The target is the transcriptional regulator MraZ from Bacteroidota.

Target sequence: MSHFLGEFDCKLDAKGRMMIPVGLKKQLPGAENEGLVINRGFEKHLVIYTRKEWDKIVDDLSKLNQYEKKTREFIRYFTRGASELTLDSAGRVLLPKALTEYAGIGSDVTLACQFNKIEVWATDAYEAQMDNEPENFANLAEEVMGGAGRRSDD

Starting binder sequence: HETREERDRKAQAAFRMRPQMEAARETFAQIRRELPGMSPEERAEIRRNFEAIAADALRVARKYGVAEAREHAARIVEFIEEIR

Co-folded model of the target and the binder:
């Protein structure tokens, strides 16, 4: 399974196309044949998946208790507006306008990889999220391990 | 806090986190196999990438109250320390 790492800066042209960075394309063997899927994120960003990862997510959704109305609403919301992305011969993808408007994307895009997905942000929105993060690894580790490191009673 | 949109966003965040945690474990296993051939520069780059992902997961945990995101951040921090 491909695992996406790294952050990449991209430009969206006037038609809504962006070049997939070489460092990311190397992590997407098969994307040219199988395509990619993009949908809305749970915040004001977009998410790109490989076809394989998207199919796994859809399979997981199919296992939810669909007799509950709230579950059906969640599935519909999660899958609504998902679009297939195809790399053209130049290595570009076209981002649907409805999605770029949802995420507030103009021309400057940051791709933030997170193992099974690629988050797509307007660069200024991405940087604004970083302003509230821990100053260094030690602060990060202390905050995280203070909440999770005491699992002995499991 | 408790608009319908906000509650739906929390549910989405929690649902997305489990497959991400699974993918992270697979990535950790692959990196462990590659460590003997990895330069110090490559290891440092991996640690920086993982720090960013862990920080984001912690942000999600705090903002939306998603326990899975805090667990994800913890597993990543443990791995960073393992490969230091």
């Amino acid at each position: 399974m491909s695992h996406f790492l790294g952050e990449f800066d991209c430009k969206l042209d006037a038609k809504g196309r962006m070049m997939i960075p070489v460092g990311l394309k190397k992590q997407l063997p098969g994307a040219e044949n199988e395509g990619l899927v993009i949908n809305r994120g749970f915040e004001k960003h977009l998410v790109i998946y490989t076809r394989k990862e998207w199919d796994k997510i859809v399979d997981d959704l199919s296992k939810l208790n669909q007799y509950e109305k709230k579950t059906r609403e969640f599935i519909r919301y999660f899958t609504r507006g998902a679009s297939e992305l195809t790399l053209d011969s130049a290595g570009r993808v076209l981002l649907p306008k409805a999605l770029t408007e949802y995420a507030g994307i103009g021309s400057d895009v940051t791709l933030a990889c997170q193992f099974n997905k690629i988050e797509v942000w307007a660069t200024d929105a991405y940087e604004a999220q970083m302003d509230n993060e821990p100053e260094n690894f030690a602060n990060l580790a202390e905050e995280v391990m203070g909440g999770a490191g005491r699992r002995s009673d499991d | 806090h408790e608009t319908r949109e906000e509650r739906d966003r929390k549910a989405q965040a929690a649902f997305r986190m489990r497959p991400q945690m699974e993918a992270a474990r697979e990535t950790f296993a692959q990196i462990r196999r590659e460590l003997p051939g990895m330069s110090p520069e490559e290891r440092a780059e991996i640690r920086r990438n993982f720090e960013a992902i862990a920080a984001d997961a912690l942000r999600v945990a705090r903002k939306y109250g998603v326990a899975e995101a805090r667990e994800h951040a913890a597993r990543i921090v443990e791995f960073i320390e393992e490969i230091r």

All structures and binding effects described here are computed, and only experiments could confirm them.

What happens when the first trial changes valine 77 to lysine, in the binder's third helix? Computed binding goes down sharply from the starting design, which remains the running best. Val77 sits among the target's Phe137, Leu140, Ala141 and Val144, whereas the lysine variant cannot be placed reliably on the target. That nonpolar patch probably offers a charged amine nothing to replace the water it would give up.

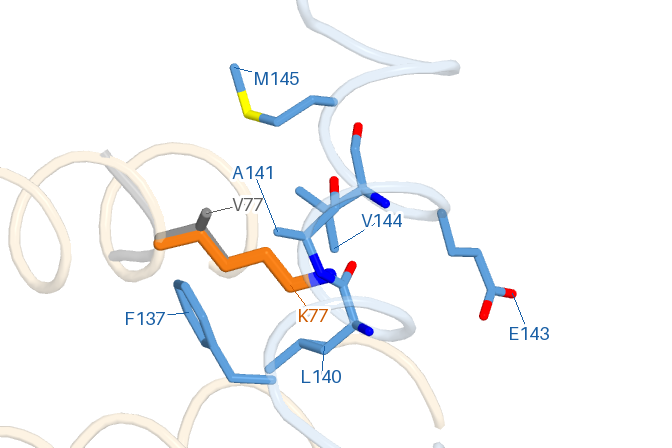
Valine 77 to lysine, laid onto the earlier pose, with the old side chain gray, the new one orange and target residues including Phe137, Leu140 and Val144 blue. Dashes in these pictures mark polar contacts in a single prediction; the description keeps to bonds found in a majority of the models.

How does the binder respond to changing arginine 62 to glutamate in its second helix? It ranks far worse than the running best. Arg62 forms a salt bridge with the target's Glu143, and the variant has no dependable bound structure. The likely reason is that reversing the charge turns an attractive pair into two acids that repel each other.

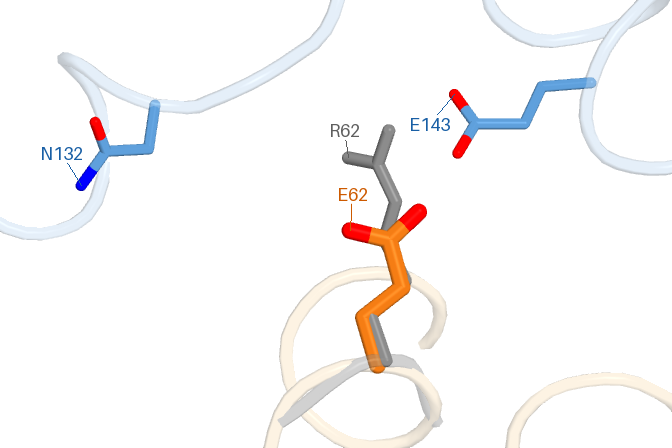
Arginine 62 to glutamate, overlaid on the earlier pose beside the target's Asn132 and Glu143.

What if glutamate 26 to lysine, arginine 70 to glutamate and arginine 84 to methionine come together? The combination is predicted to diminish binding greatly. The original residues only graze the target: Glu26 at Met1, Arg70 at Glu143 and Val144, and Arg84 at Phe137. Such light contacts do not explain why the variant finds no clear position, and this trial cannot single out one mutation.

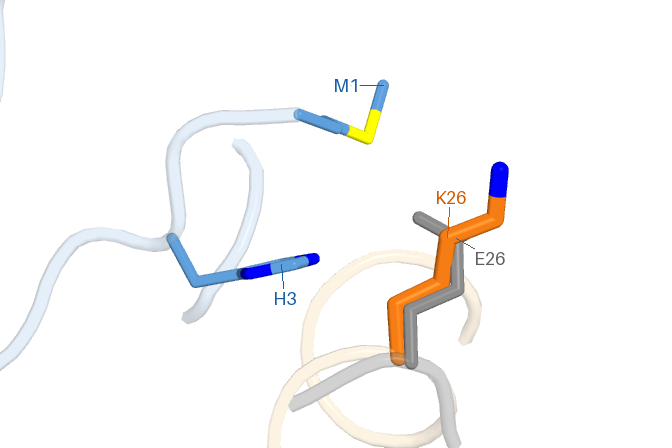
Glutamate 26 to lysine, set on the earlier pose near the target's Met1 and His3.

Where do alanine 23 to histidine, alanine 24 to valine and asparagine 49 to glutamine leave the design? It ranks about level with the running best, and the mutations are not kept. His23 retains the alanine's contacts with the target's Phe115 and Asn116, adds His3 and hydrogen bonds to the backbone of Ser2. Val24 stays against Phe115, while Gln49 rests on the target's Leu5 and Gly6, which asparagine hardly reached. The binder's Phe28 loses Phe115, however, so gains and losses may cancel.

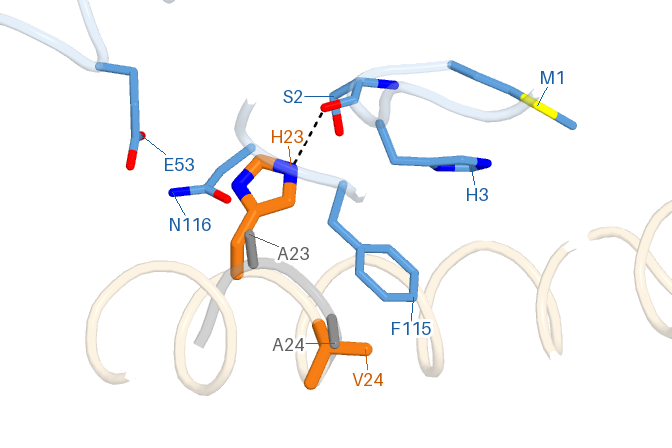
Alanine 23 to histidine and alanine 24 to valine, with the target's Ser2, His3, Phe115 and Asn116.

What would you expect from phenylalanine 15 to proline, in the first helix? By the model, this variant is far less likely to bind. The ring of Phe15 lies against the target's Ile57, Asp60, Leu61, Phe74 and Phe78, and no convincing complex emerges with proline. Proline cannot fill the same space and lacks the backbone NH that helical hydrogen bonding uses, so both packing and helix may suffer.

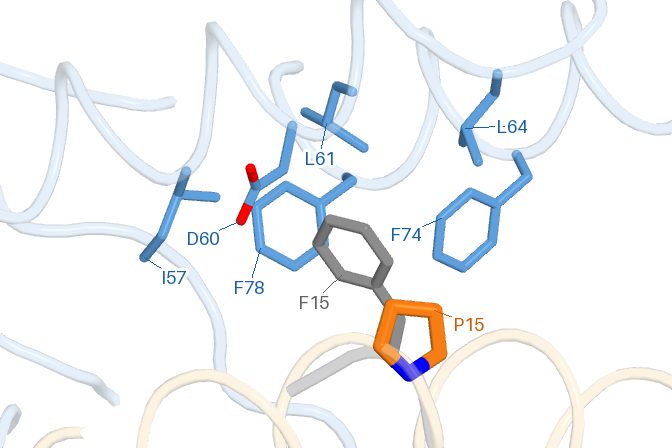
Phenylalanine 15 to proline, superimposed on the earlier pose among the target's Ile57, Leu61, Phe74 and Phe78.

Back in the third helix, how does valine 77 to alanine fare? It ranks far below the running best, with no well-defined placement. Alanine is nonpolar but has less reach toward the target's Phe137, Leu140, Ala141 and Val144. Taken with the lysine trial, this suggests that avoiding charge is not enough: the side chain also needs the bulk to fill the patch.

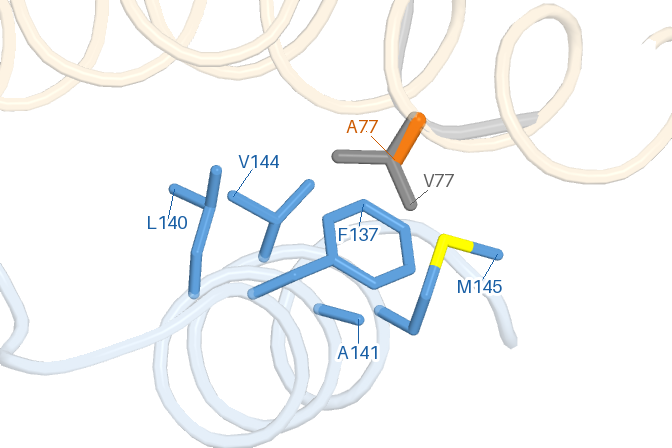
Valine 77 to alanine, laid onto the earlier pose with the target's Phe137, Leu140, Ala141 and Val144.

And one helical turn away, what does alanine 73 to phenylalanine do? Computed binding falls steeply. The methyl group of Ala73 rests against the target's Val144, while the variant's position is uncertain. An aromatic ring suits nonpolar surroundings in principle, but here there is probably too little room for it.

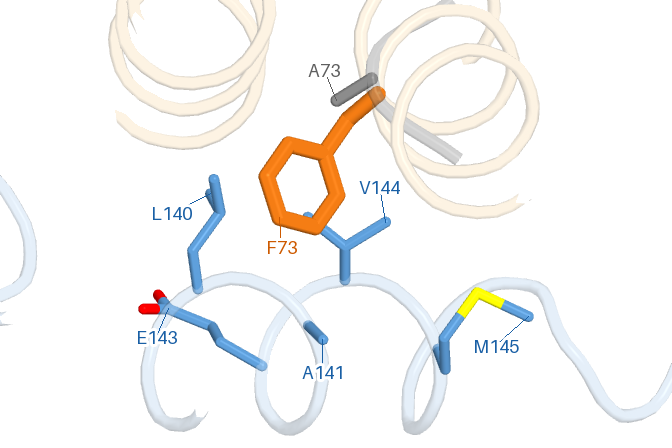
Alanine 73 to phenylalanine, overlaid on the earlier pose near the target's Leu140, Glu143 and Val144.

What comes of arginine 70 to valine on its own? The mutation is predicted to diminish binding severely. Arg70, in the third helix, only brushes the target's Glu143 and Val144, yet the variant yields no reliable complex, so the contacts leave this unexplained. Attraction to the nearby acid may matter, or valine's branched side chain may suit the helix less well.

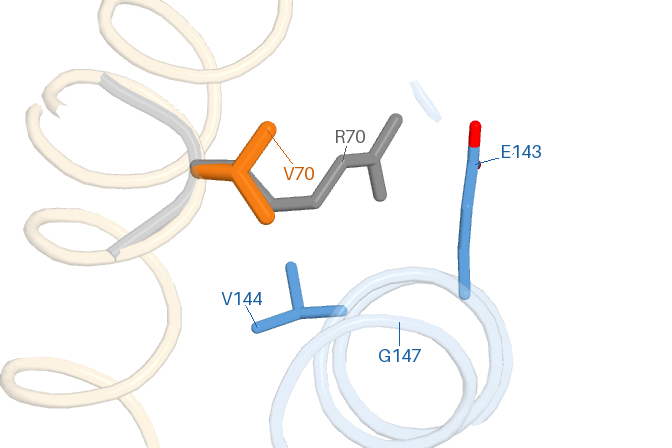
Arginine 70 to valine, set on the earlier pose beside the target's Glu143, Val144 and Gly147.

How about alanine 23 to leucine, in the first helix? The design ranks much worse. Ala23 fits against the target's Phe115 and Asn116, and the leucine variant has no settled pose. Size alone is a poor explanation, because histidine was tolerated here, albeit alongside other mutations. Perhaps leucine's forked, nonpolar end fits badly where a flat ring able to hydrogen bond can be accommodated.

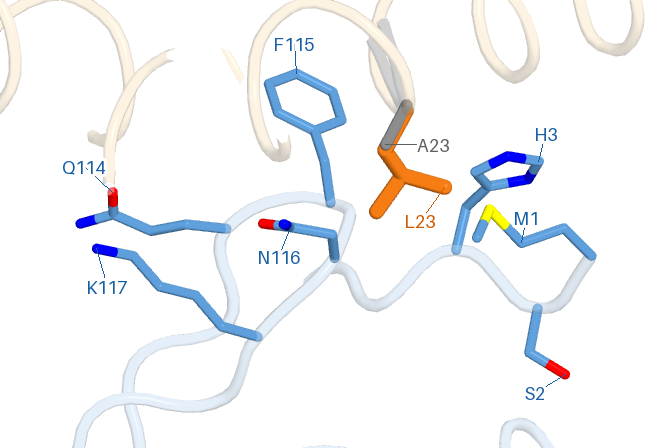
Alanine 23 to leucine, superimposed on the earlier pose with the target's His3, Phe115 and Asn116.

What follows from alanine 13 to isoleucine, in the same helix? This is predicted to boost binding greatly, and the variant becomes the running best. Like the alanine, Ile13 lies against the target's Phe42, and farther along the binder Ile31 now meets the target's His3. The larger hydrocarbon side chain plausibly covers more of the Phe42 ring, improving an existing contact without needing a new partner.

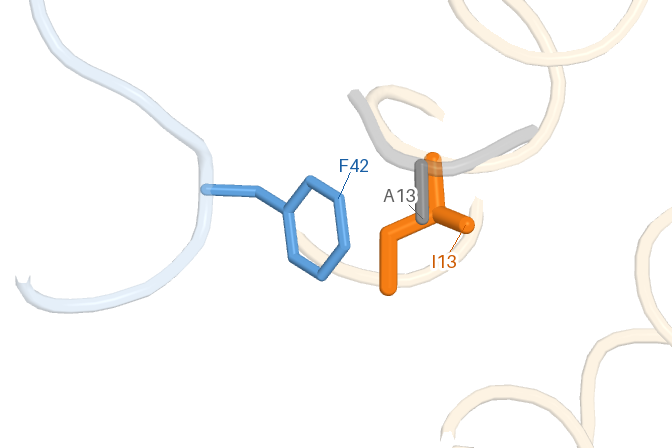
Alanine 13 to isoleucine, next to the target's Phe42.

With Ile13 in place, what is the effect of alanine 55 to arginine in the second helix? Computed binding hardly moves, so alanine stays. Arg55 keeps the contact with the target's Glu133 and adds a hydrogen bond to the backbone of Pro134. Elsewhere the binder's Asp56 is no longer near the like-charged Glu133, but Ile31 and Arg62 lose their packing against the target's His3 and Glu143, respectively. These shifts may offset one another.

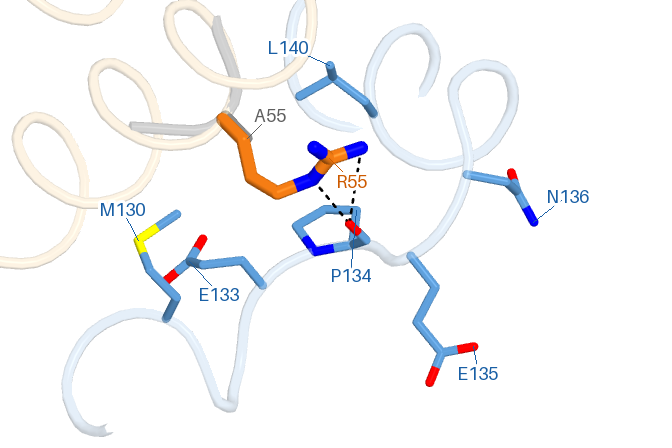
Alanine 55 to arginine, with the target's Glu133, Pro134 and Leu140.

How do leucine 58 to lysine, arginine 70 to tyrosine and glutamate 81 to leucine work out as a set? The model makes binding far less likely, and gives no trustworthy pose. In the running best, Leu58 presses against the target's Glu143 and Val144, Arg70 skims the same residues, and Glu81 lies on the target's Phe137. A charge in place of Leu58 could spoil nonpolar packing, and replacing Arg70 has been costly before, but the effects cannot be separated here.

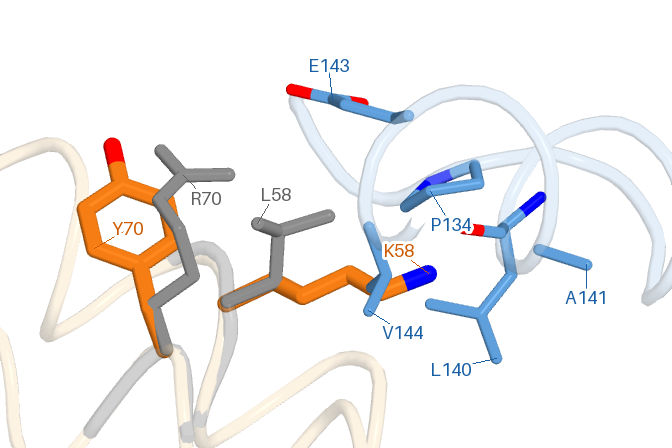
Leucine 58 to lysine and arginine 70 to tyrosine, laid onto the earlier pose near the target's Leu140, Glu143 and Val144.

Near the start of the first helix, what does arginine 4 to tyrosine bring? The ranking is essentially unchanged, and the running best stands. Arg4 makes a salt bridge with the target's Glu73, whereas Tyr4 leans on the target's Lys70 and hydrogen bonds to it. The binder also loses the bridge from Glu22 to the target's Lys56, along with the unfavorable approach of Asp56 to the target's Glu133. One set of polar contacts seems about as useful as the other.

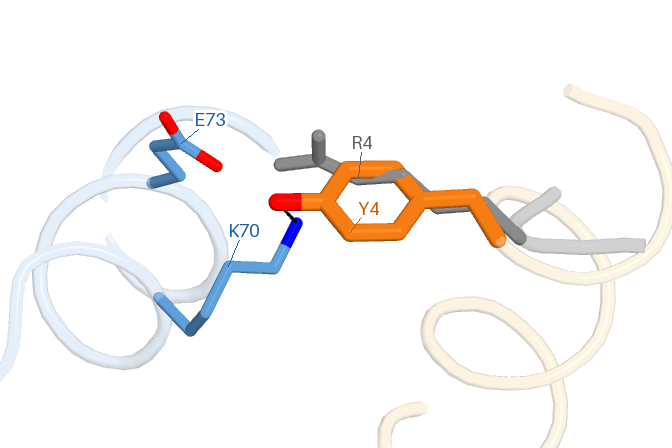
Arginine 4 to tyrosine, beside the target's Lys70 and Glu73.

And at the other end of the chain, what about arginine 84 to valine? Predicted binding stays about the same, and the mutation is left behind. Neither side chain holds a steady contact with the target, which probably explains the tolerance. Elsewhere, Arg70 gains a hydrogen bond to the backbone of the target's Glu143, with no evident benefit to the ranking.

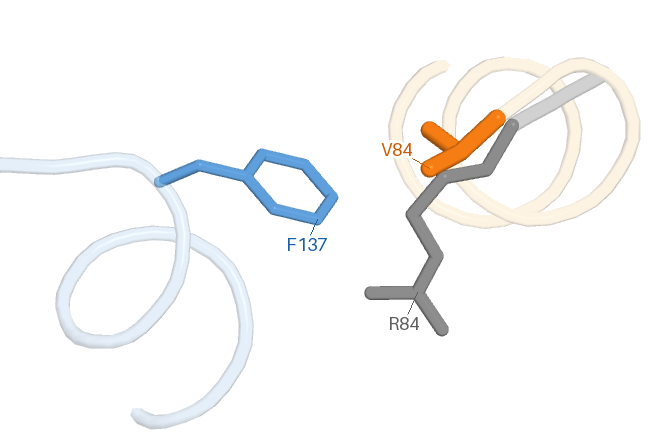
Arginine 84 to valine, shown with the target's Phe137.

What happens when the first helix takes arginine 4 to proline, arginine 9 to proline and phenylalanine 15 to methionine? Computed binding drops a long way, and the bound arrangement becomes uncertain. Beforehand, Arg4 pairs with the target's Glu73, Arg9 lightly touches its Phe42, and Phe15 nestles against its Ile57, Asp60, Leu61, Leu64 and Phe74. Prolines may disrupt the helix, and flexible methionine may replace a broad ring poorly, though the trial isolates neither effect.

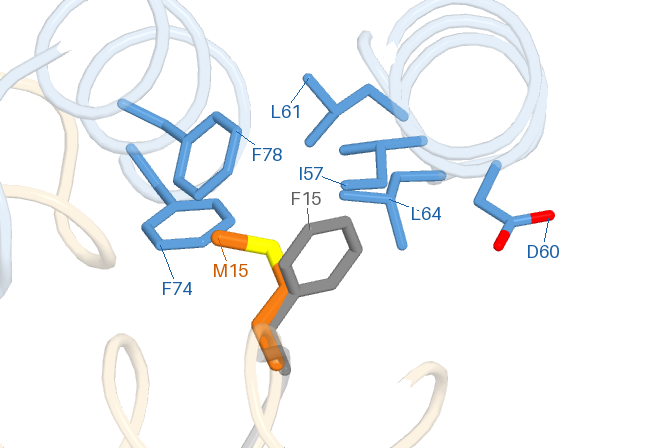
Phenylalanine 15 to methionine, overlaid on the earlier pose among the target's Ile57, Leu61, Leu64 and Phe74.

Where would you rank arginine 4 to isoleucine combined with alanine 74 to glycine and arginine 75 to lysine? It comes out roughly even with the running best and is not adopted. Ile4 gives up the salt bridge to the target's Glu73 and scarcely reaches its Lys70. Gly74, like the alanine, only grazes the target's Val144, and position 75 has no lasting contact either way. Arg70 again bonds to the backbone of the target's Glu143. As with tyrosine, the Arg4 salt bridge appears dispensable.

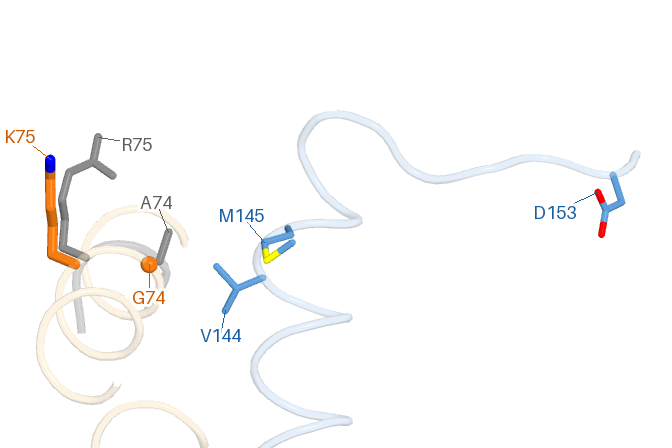
Alanine 74 to glycine and arginine 75 to lysine, with the target's Val144, Met145 and Asp153.

What is the result of aspartate 56 to glutamate, arginine 59 to glutamate and isoleucine 80 to arginine? Together they are predicted to diminish binding heavily, leaving no credible pose. Asp56 hydrogen bonds to the target's Gln114, close to its acidic Glu119 and Glu133. Arg59 bridges to the target's Glu43 and bonds to its Gln129, while Ile80 covers its Phe137. More negative charge among acids and the loss of a nonpolar contact are both plausible causes, in unknown shares.

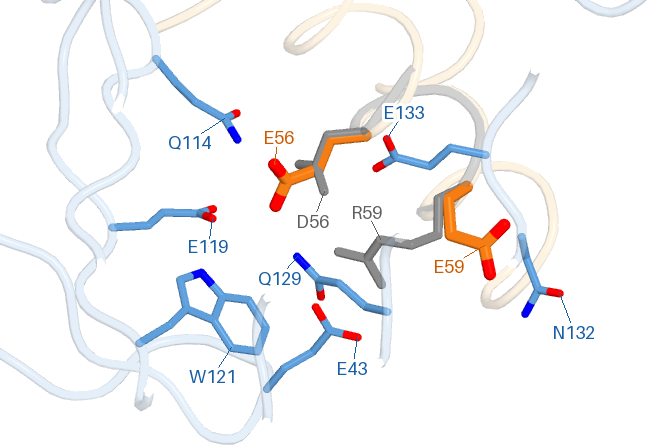
Aspartate 56 to glutamate and arginine 59 to glutamate, set on the earlier pose with the target's Glu43, Gln114, Glu119 and Gln129.

How does the design fare with aspartate 8 to leucine, glutamine 20 to alanine and alanine 74 to arginine? Computed binding goes up, and all three mutations join Ile13 in the running best. Leu8 trades the aspartate's salt bridge with the target's Lys70 for packing against its Glu73, Phe74 and Tyr77. Ala20 gives up a hydrogen bond to the target's Gln114, and Arg74 lies along the target's Met145, which alanine hardly touched. Among other shifts, the binder's Ala11 replaces Gln12 against the target's Phe74, and Arg9 bonds to the backbone of its Phe42. Added nonpolar burial may outweigh the lost polar contacts, but no single mutation can take the credit.

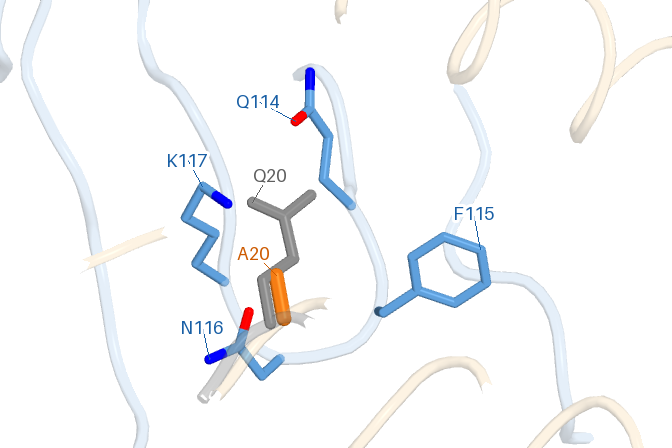
Glutamine 20 to alanine, near the target's Gln114, Phe115, Asn116 and Lys117.

What, then, does leucine 8 to tyrosine do? By the model, binding is about as likely as before, so leucine is retained. Tyr8 meets the same target residues, Glu73, Phe74 and Tyr77, and adds a hydrogen bond to Glu73, while the binder's Arg4 loses its salt bridge to that acid. Glu73 may simply be exchanging partners, and some extra packing farther along the first helix brings no clear gain.

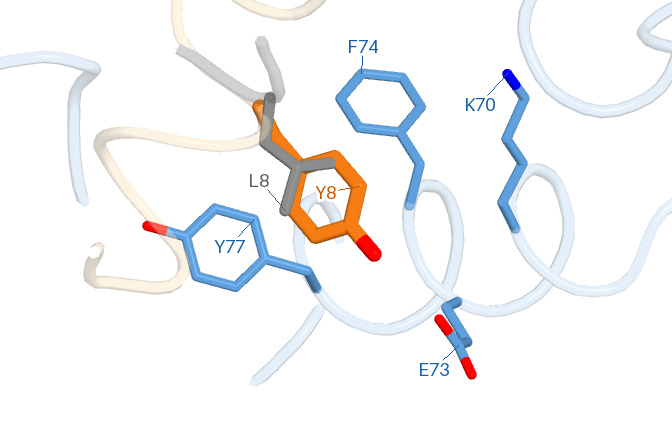
Leucine 8 to tyrosine, with the target's Lys70, Glu73, Phe74 and Tyr77.

The overall best design carries aspartate 8 to leucine, alanine 13 to isoleucine, glutamine 20 to alanine and alanine 74 to arginine. It ranks far better than the start, and its interface is predicted with confidence.

Final binder sequence: HETREERLRKAQIAFRMRPAMEAARETFAQIRRELPGMSPEERAEIRRNFEAIAADALRVARKYGVAEAREHARRIVEFIEEIR

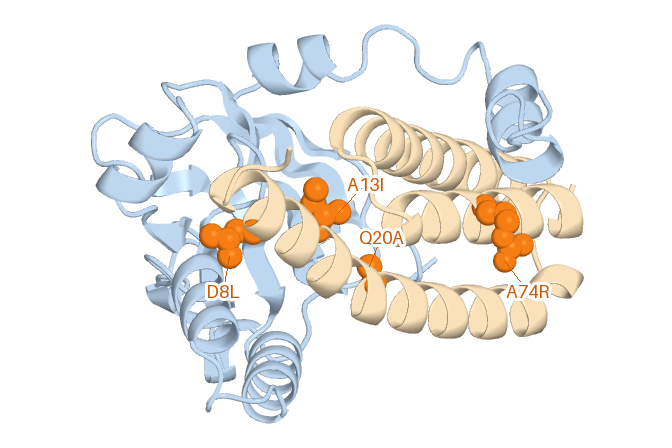
The whole final complex, with the target pale blue, the binder pale orange and the side chains that differ from the start as orange spheres.

So what does MraZ want from a binder? The predictions favor well-fitted nonpolar side chains on its hydrophobic patches. In the first helix, that means isoleucine at 13 against the target's Phe42, the clearest single gain, and phenylalanine at 15 against its Ile57, Leu61, Phe74 and Phe78. Leucine and tyrosine serve about equally at 8. In the third helix, valine at 77 suits the target's patch from Phe137 to Val144, with a small residue nearby at 73. Around the target's Phe115, the best design keeps a nonpolar cluster that includes Ala23, Phe50, Ile53 and Ile76.

The predictions also favor positive charge facing the target's acids: arginine at 62 for Glu143 and, on less direct evidence, at 59 for Glu43. Arg70 is worth keeping despite its sparse contacts, whereas binder positions 4, 55 and 84 accept the alternatives tried singly. The changes to avoid, by the model, are lysine or alanine at 77, a large ring at 73, leucine at 23, an acid at 62 and proline within the first helix.